Reading nanobody mutations against a pyridoxamine 5'-phosphate oxidase

The target, a pyridoxamine 5'-phosphate oxidase sequence from Neolewinella agarilytica: MSVLTLGGEKLWKRGWELLKRGAVDKRHDFNLAVLCSVTASLHPRSRTLVLRKALEEEGELWCYTDKRSEKAEAVNAGRDTLSWTFWSPRHNIQFNGSGRSHWLGAEESQQLFAALPRHSRKAYATLSAPGSPAVEGDSGLPTDWKKRNLAATNYAADNFGVLITHLTEVEILFLSRDGHQRLSAKRQPFRTWEFQWLVP

The starting nanobody: QVQLQESGGGLVQAGGSLRLSCAGSGRTSSIYRMAWFRQAPGKEREFVSSIYWSEGYTVYRDSVKGRFTIARDNAANAVYLQMNSLKPEDTAVYYCAALRLSGTDYYWGQGTQVTVSS

The two are predicted to dock like this:
Amino acid sequence: MSVLTLGGEKLWKRGWELLKRGAVDKRHDFNLAVLCSVTASLHPRSRTLVLRKALEEEGELWCYTDKRSEKAEAVNAGRDTLSWTFWSPRHNIQFNGSGRSHWLGAEESQQLFAALPRHSRKAYATLSAPGSPAVEGDSGLPTDWKKRNLAATNYAADNFGVLITHLTEVEILFLSRDGHQRLSAKRQPFRTWEFQWLVP
Amino acid sequence: QVQLQESGGGLVQAGGSLRLSCAGSGRTSSIYRMAWFRQAPGKEREFVSSIYWSEGYTVYRDSVKGRFTIARDNAANAVYLQMNSLKPEDTAVYYCAALRLSGTDYYWGQGTQVTVSS
């Protein structure tokens, strides 16, 4: 029996199954994404970050980030269309999604920050903004970081934010020995997805 | 733990207006998003509009954009859907829904009937 080609709805559901697992399992290939943003001069910039939530019906992907970061500046300046790329060599699937992004409200963001253990707060706890010059690869954390209890890390909440991307365009690439498949999905006005097969 | 009660439905002629209300009670502190869905007979429940509770970010299905407005009243734990320029196609049971920061499932209200006659 030859390797069966996945149907458009099955490939779509498979991609979202991987996202949902990646959001909760740090070892899963889809736990990490490359997130792309655009500078004011229209230069693309990218970085790896952690997928925190994936909501299929809503078409949403969530990440935690430092509000002082370059990606945050892009969103705040109105360049809020972000692109997410996931790759799984285990499943031979690439998921690309893009859409407009916004910040979760401060009260809800504080609830999510409060739930973080101390070691997870490091990303938001540097004294200078991400990307600031540093001496000899210094982490930028307070010199007494290792001695701080959880409450002494609460200042990092001021830098913590949750970005939510509302996907409107998705492409899923599935690699197979019998031929690759590429599915395009575009959000339609009635909150449905229109599928189209593309040449890989 | 979260209870939602819709009100404001009824019969209206095409071109008319209605305002739906949804009051939330119970353990509402983790609600970050309130939404309206609708279901016509024989059809699947469909998204109409949502609002993020604290920041006020709104989303609309295109067929209602410009005609419907979602708003919230944080002090009253309430959301509203102002429906203008109603069409017979808007006839449905309208459901209020809430989503918590933890989990992915909506809490649903009981629904309120909206009927638009031609």

The site spans target strands (Lys53, Leu55, Glu60, Trp62, His102, Ile164, His166, Arg191), helices (Glu57, Glu58, Glu107, Glu108, Gln111, Leu112) and loops (Leu104, Gly105, Pro189, Phe190). Both chains are numbered sequentially, without an antibody numbering scheme. Every structure and outcome here comes from computation, not measurement. Each mutant is built on and compared with the working design, the best so far.

Would Ser54→Ile with Tyr57→Trp be predicted to mature affinity? In CDR2, Ser54 hydrogen-bonds to target Glu108, and Tyr57 rests against target His102 and His166. No, predicted affinity erodes sharply. No reliable pose emerges. Isoleucine lacks serine's hydroxyl and tryptophan may crowd the histidines, but either could be responsible.

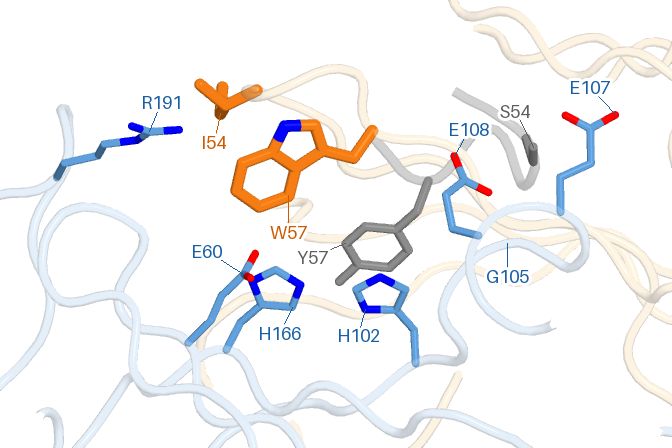
Ser54→Ile and Tyr57→Trp near target Glu108, His102 and His166, with old side chains gray, new ones orange and target residues blue. Dashes in these pictures mark polar contacts in a single prediction; only those that persist from model to model count as bonds in the text.

Is the Ser30→Arg, Tyr52→Asp, Tyr57→Asp mutant expected to bind more tightly than the working design? Ser30 in CDR1 grazes target Gln111. In CDR2, Tyr52 hydrogen-bonds to target Glu60 and lies against His102, Ile164 and His166, while Tyr57 shares those histidines. No, far less tightly in the model, with no dependable placement. Replacing aromatic rings with acids near target Glu60 plausibly costs packing and adds repulsion.

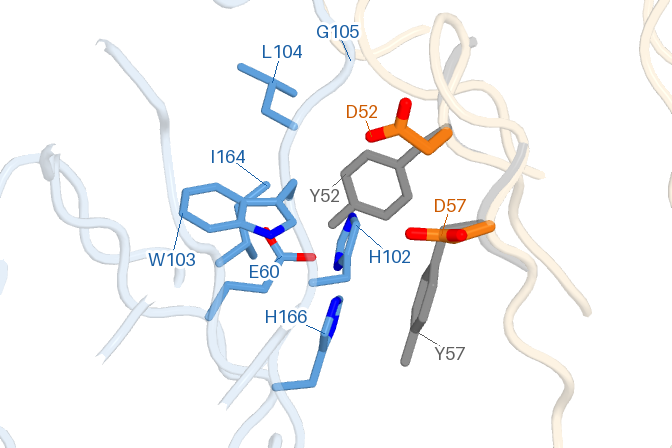
Tyr52→Asp and Tyr57→Asp, overlaid on the earlier pose, near target Glu60, His102 and His166.

What is the predicted binding outcome of Ser30→Gly alone? This CDR1 serine only brushes target Gln111. No meaningful shift is predicted, so serine stays. Glycine makes the same faint contact, suggesting that the hydroxyl contributes little.

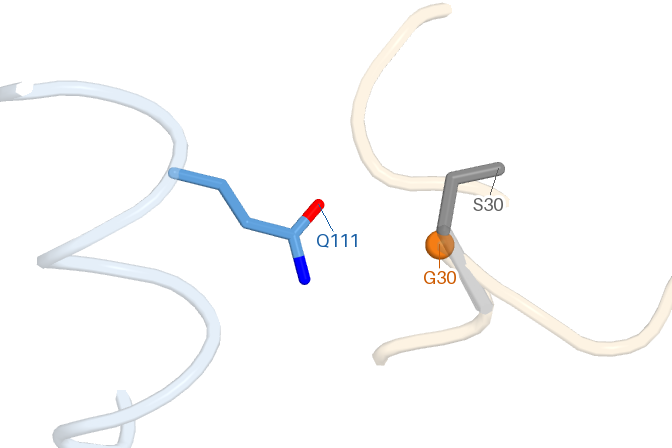
Ser30→Gly beside target Gln111.

Is Arg100→Tyr with Gly103→Tyr worth trying? In CDR3, Arg100 skims target Lys53, and the Gly103 backbone hydrogen-bonds to that lysine. Probably not; binding is predicted to fall steeply. The mutant finds no convincing pose. Glycine may permit a backbone shape that tyrosine cannot, though the mutations are not separated.

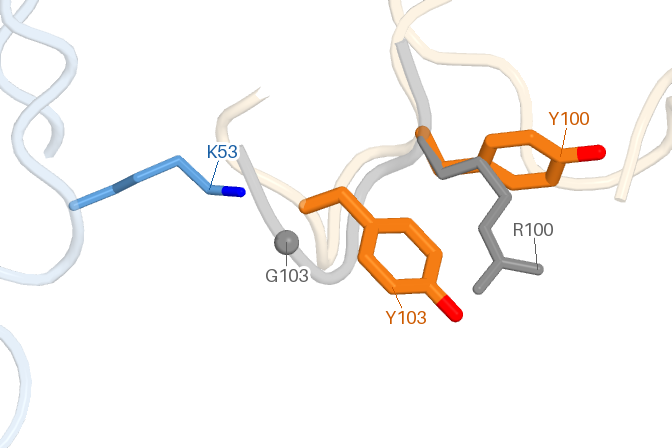
Arg100→Tyr and Gly103→Tyr, overlaid on the earlier pose, near target Lys53.

Does Glu55→Ser with Thr104→Asp lose or gain predicted affinity? Glu55 in CDR2 hydrogen-bonds to target His102 and the Gly105 backbone and touches Leu104, but sits near the like-charged Glu108. Thr104 in CDR3 leans on target Leu55. It gains predicted affinity and becomes the working design.

Ser55 only grazes target Trp103 and Gly105, while Asp104 keeps the Leu55 contact and forms a salt bridge with target Lys53. Binder Tyr52 and Ser54 add hydrogen bonds to target His166 and Glu108 respectively, and binder Tyr57 leaves His166. Relieved repulsion and the new charge pair may both help.

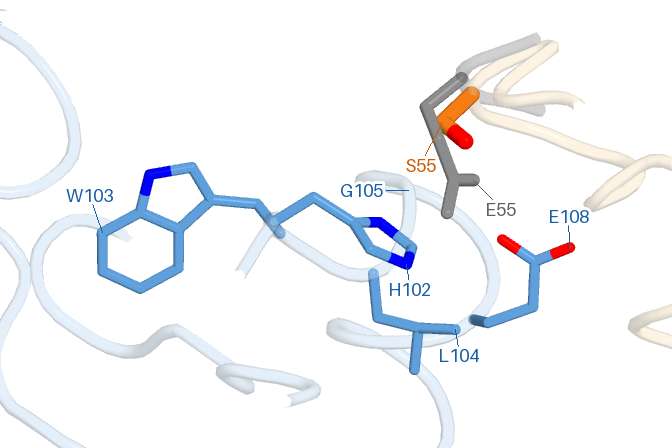
Glu55→Ser near target His102, Gly105 and Glu108.

What would you anticipate from Ser30→Gly, Trp53→Leu and Tyr57→Phe? Ser30 and CDR2's Trp53 lightly touch target Gln111 and Glu108 respectively, and Tyr57 rests on target His102. Essentially no change is predicted, and the working design stands. Gly30 has no lasting contact, Leu53 still brushes Glu108, and Phe57 keeps His102, so the tyrosine hydroxyl seems dispensable. Elsewhere, binder Arg33 nears the like-charged target Arg191, and binder Ser63 leaves target Phe190.

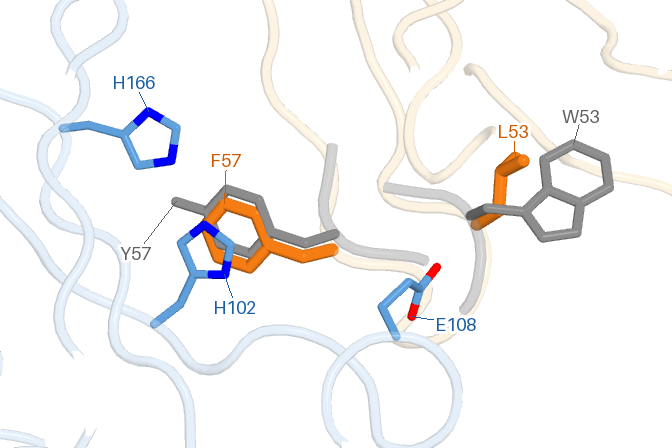
Trp53→Leu and Tyr57→Phe near target Glu108, His102 and His166.

Would Tyr52→Arg with Ser54→Gly count as affinity-maturing in the model? Tyr52 hydrogen-bonds to target Glu60 and His166 and packs against His102 and Ile164. Ser54 touches target Gly105 and hydrogen-bonds to Glu108 and the Glu107 backbone. No, predicted affinity drops heavily.

Arg52 forms a salt bridge with Glu60, but Gly54 loses its hold and the nanobody shifts. Binder Arg33 parts from Glu60, and binder Tyr57 moves from target His102 to Arg191. A new charge pair apparently cannot replace the lost ring and hydrogen bonds.

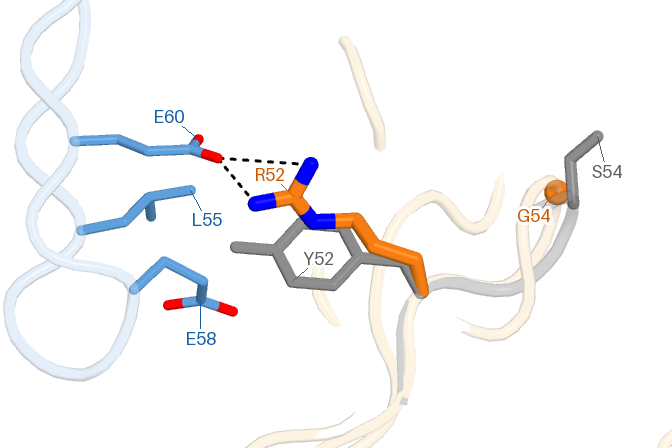
Tyr52→Arg and Ser54→Gly, with the old binder overlaid on the new pose, near target Leu55, Glu58 and Glu60.

Should the Leu101→Thr mutant bind more tightly in the model? Leu101 in CDR3 nestles against target Trp62, Glu108, Gln111 and Leu112, and its backbone hydrogen-bonds to Lys53. No, it is predicted to bind much less tightly, and no credible complex forms. The shorter, more polar threonine probably cannot fill this partly hydrophobic patch.

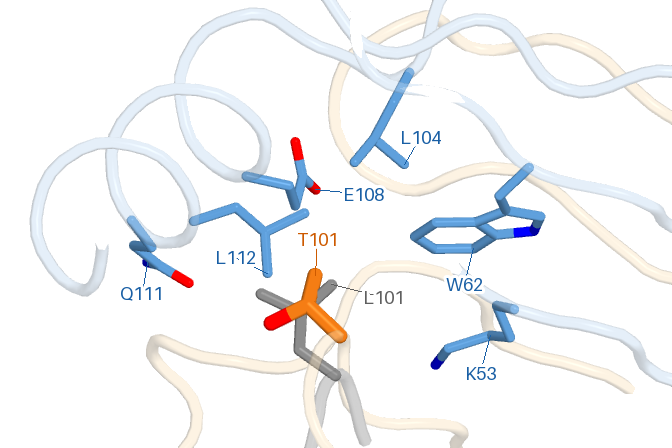
Leu101→Thr among target Trp62, Glu108, Gln111 and Leu112.

How does predicted binding respond to Tyr32→Asn with Ser55→Arg? Tyr32 in CDR1 lies against target Trp62 and Glu108, and Ser55 skims target Trp103 and Gly105. A large reduction is predicted, with no settled pose. Asparagine gives up aromatic packing and arginine may be too bulky; either could explain it.

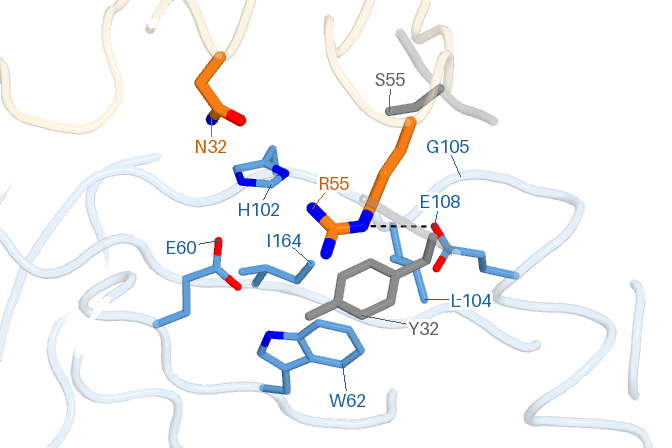
Tyr32→Asn and Ser55→Arg near target Trp62, Gly105 and Glu108.

Is it worth combining Arg33→Ser, Trp53→Leu and Arg100→Lys? Arg33 in CDR1 forms a salt bridge with target Glu60, while Trp53 and Arg100 brush target Glu108 and Lys53 respectively. Probably not; a large fall in binding is predicted. The model cannot place this mutant reliably. Leu53 was tolerated earlier, so suspicion falls on the other mutations, perhaps the loss of bulk at position 33.

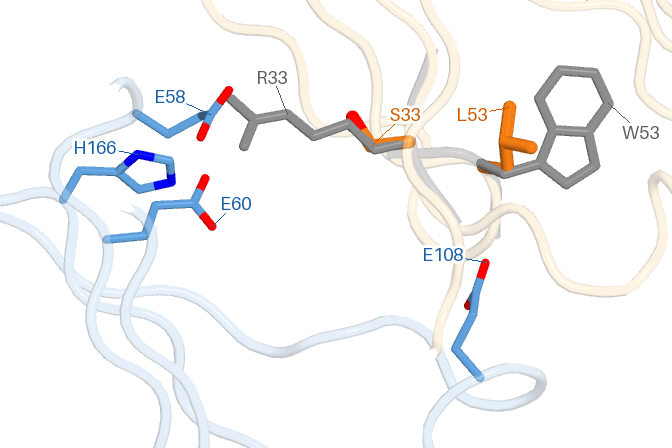
Arg33→Ser and Trp53→Leu, overlaid on the earlier pose, near target Glu58, Glu60 and Glu108.

Is affinity predicted to rise or fall with Tyr57→His, Leu101→Pro and Tyr106→Trp? Tyr57 contacts target His102, Leu101 covers the patch around target Trp62, and CDR3's Tyr106 packs against and hydrogen-bonds to target Glu58. Predicted affinity falls a long way, and no trustworthy pose remains. Proline is a natural suspect, since it constrains the backbone and removes a leucine that already looks important, but the other mutations may contribute.

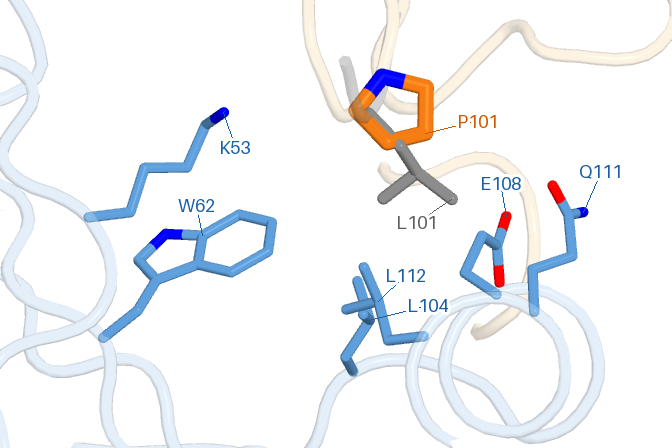
Leu101→Pro, overlaid on the earlier pose, near target Lys53, Trp62 and Leu112.

If you tried Ser55→Asp, what would you expect? This CDR2 serine makes only glancing contact with target Trp103 and Gly105. A steep decline in binding is predicted. Asp55 packs against Gly105, which does not explain the loss. Returning an acid to the vicinity of target Glu108 may hurt, with short aspartate less able than the original glutamate to reach hydrogen-bond partners.

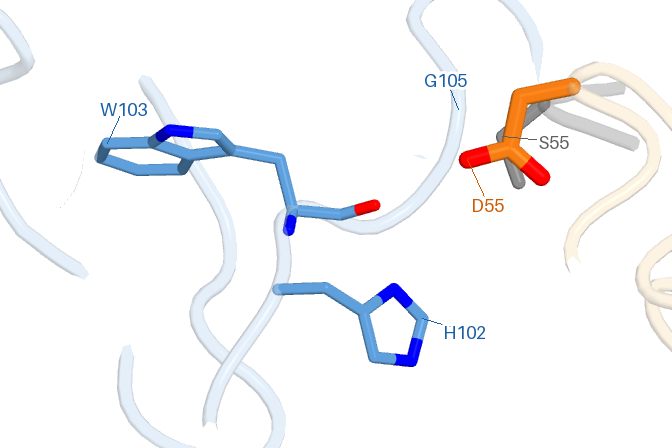
Ser55→Asp near target His102, Trp103 and Gly105.

Would Ile31→Phe, Val59→Lys and Gly103→Glu be expected to mature affinity? Ile31 in CDR1 and Val59 in CDR2 graze target Glu108 and His166 respectively, and the Gly103 backbone bonds to target Lys53. No, predicted affinity erodes badly, leaving no reliable pose. This again fits a need for glycine at 103, although lysine near target Arg191 or the larger phenylalanine could also interfere.

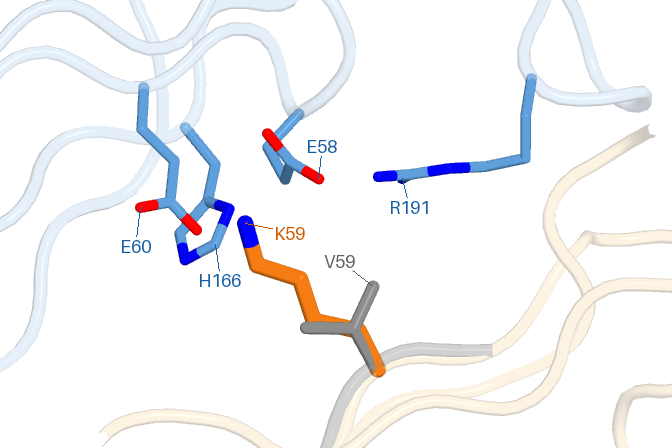
Val59→Lys, overlaid on the earlier pose, near target Glu60, His166 and Arg191.

Is the Leu99→Arg mutant predicted to bind more tightly? Leu99 in CDR3 hardly reaches target Leu55 and Glu58. Yes, more tightly in the model, and it becomes the working design. Arg99 forms a salt bridge with Glu58. Its length and positive charge likely turn an underused position into a partner for this acidic edge.

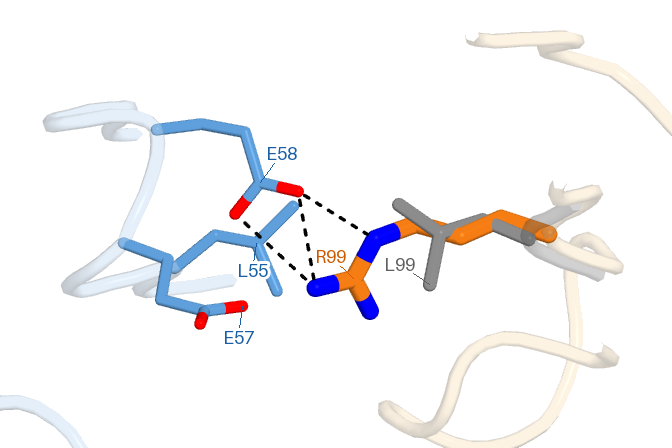
Leu99→Arg near target Leu55, Glu57 and Glu58.

What binding outcome is predicted for Tyr32→Phe with Trp53→His? Tyr32 sits against target Trp62, Leu104 and Glu108, and Trp53 brushes Glu108. No meaningful shift is expected, so neither is kept. Phe32 preserves the packing, suggesting that the ring matters more than the hydroxyl. His53 packs against Glu108 and hydrogen-bonds to target Glu107, without evident benefit.

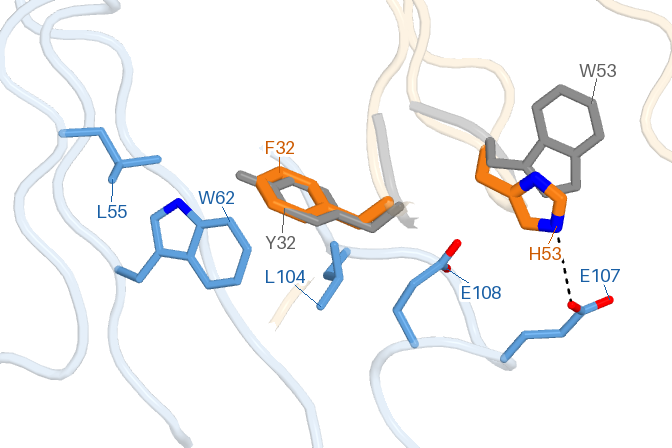
Tyr32→Phe and Trp53→His near target Trp62, Leu104, Glu107 and Glu108.

Are Arg33→Trp, Ser54→Thr and Tyr106→Lys worth making together? Arg33 now forms salt bridges with target Glu58 and Glu60. Ser54 touches target Gly105 and hydrogen-bonds to Glu108, and Tyr106 hydrogen-bonds to Glu58. Probably, yes. A gain in binding is predicted, and all three are kept.

Trp33 only skims Glu58, so the Arg33 salt bridges are dispensable here. Thr54 retains the Glu108 hydrogen bonds and adds packing against target Glu107, while Lys106 pairs with target Glu57 and Glu58. These new contacts may outweigh the losses, but no single mutation can take the credit.

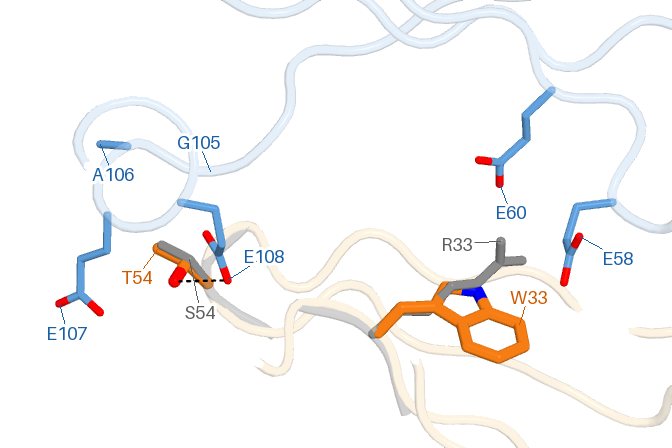
Arg33→Trp and Ser54→Thr near target Glu58, Glu60, Glu107 and Glu108.

The best design overall carries Arg33→Trp, Ser54→Thr, Glu55→Ser, Leu99→Arg, Thr104→Asp and Tyr106→Lys. It has a confidently modelled interface and is predicted to bind far better than the start.

Its sequence: QVQLQESGGGLVQAGGSLRLSCAGSGRTSSIYWMAWFRQAPGKEREFVSSIYWTSGYTVYRDSVKGRFTIARDNAANAVYLQMNSLKPEDTAVYYCAARRLSGDDKYWGQGTQVTVSS

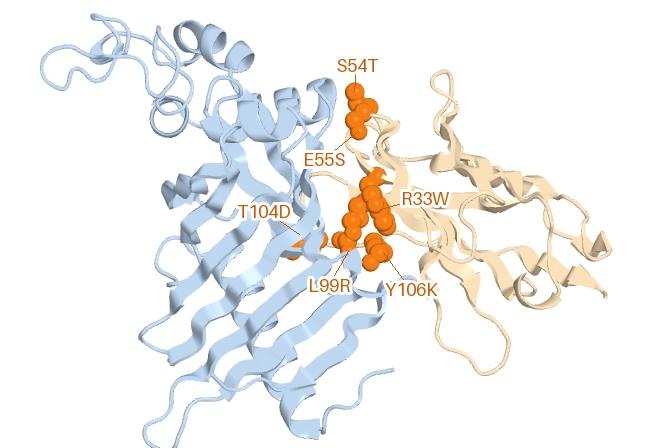
The final complex, with the target pale blue, the binder pale orange and side chains that differ from the start as orange spheres.

The predictions favor a binder that keeps Leu101 and an aromatic ring at 32 against target Trp62, Tyr52 between target Glu60 and the histidines, and tyrosine or phenylalanine at 57 against target His102. They favor a small hydroxyl side chain at binder position 54 for target Glu108, and serine at 55. Around this core, charges should be complementary: binder Arg99 and Lys106 facing the target's Glu57 and Glu58 edge, and binder Asp104, beside a retained Gly103, facing target Lys53. Framework Phe47, Arg61 and Asp62 also touch target Arg191, Phe190 and Pro189 respectively, though their importance is untested.

The clearest things to avoid, by prediction, are threonine in place of binder Leu101 and aspartate at binder position 55. Combinations that remove the aromatic rings at 32 or 52, the hydroxyl at 54 or the glycine at 103 also fare poorly in the model.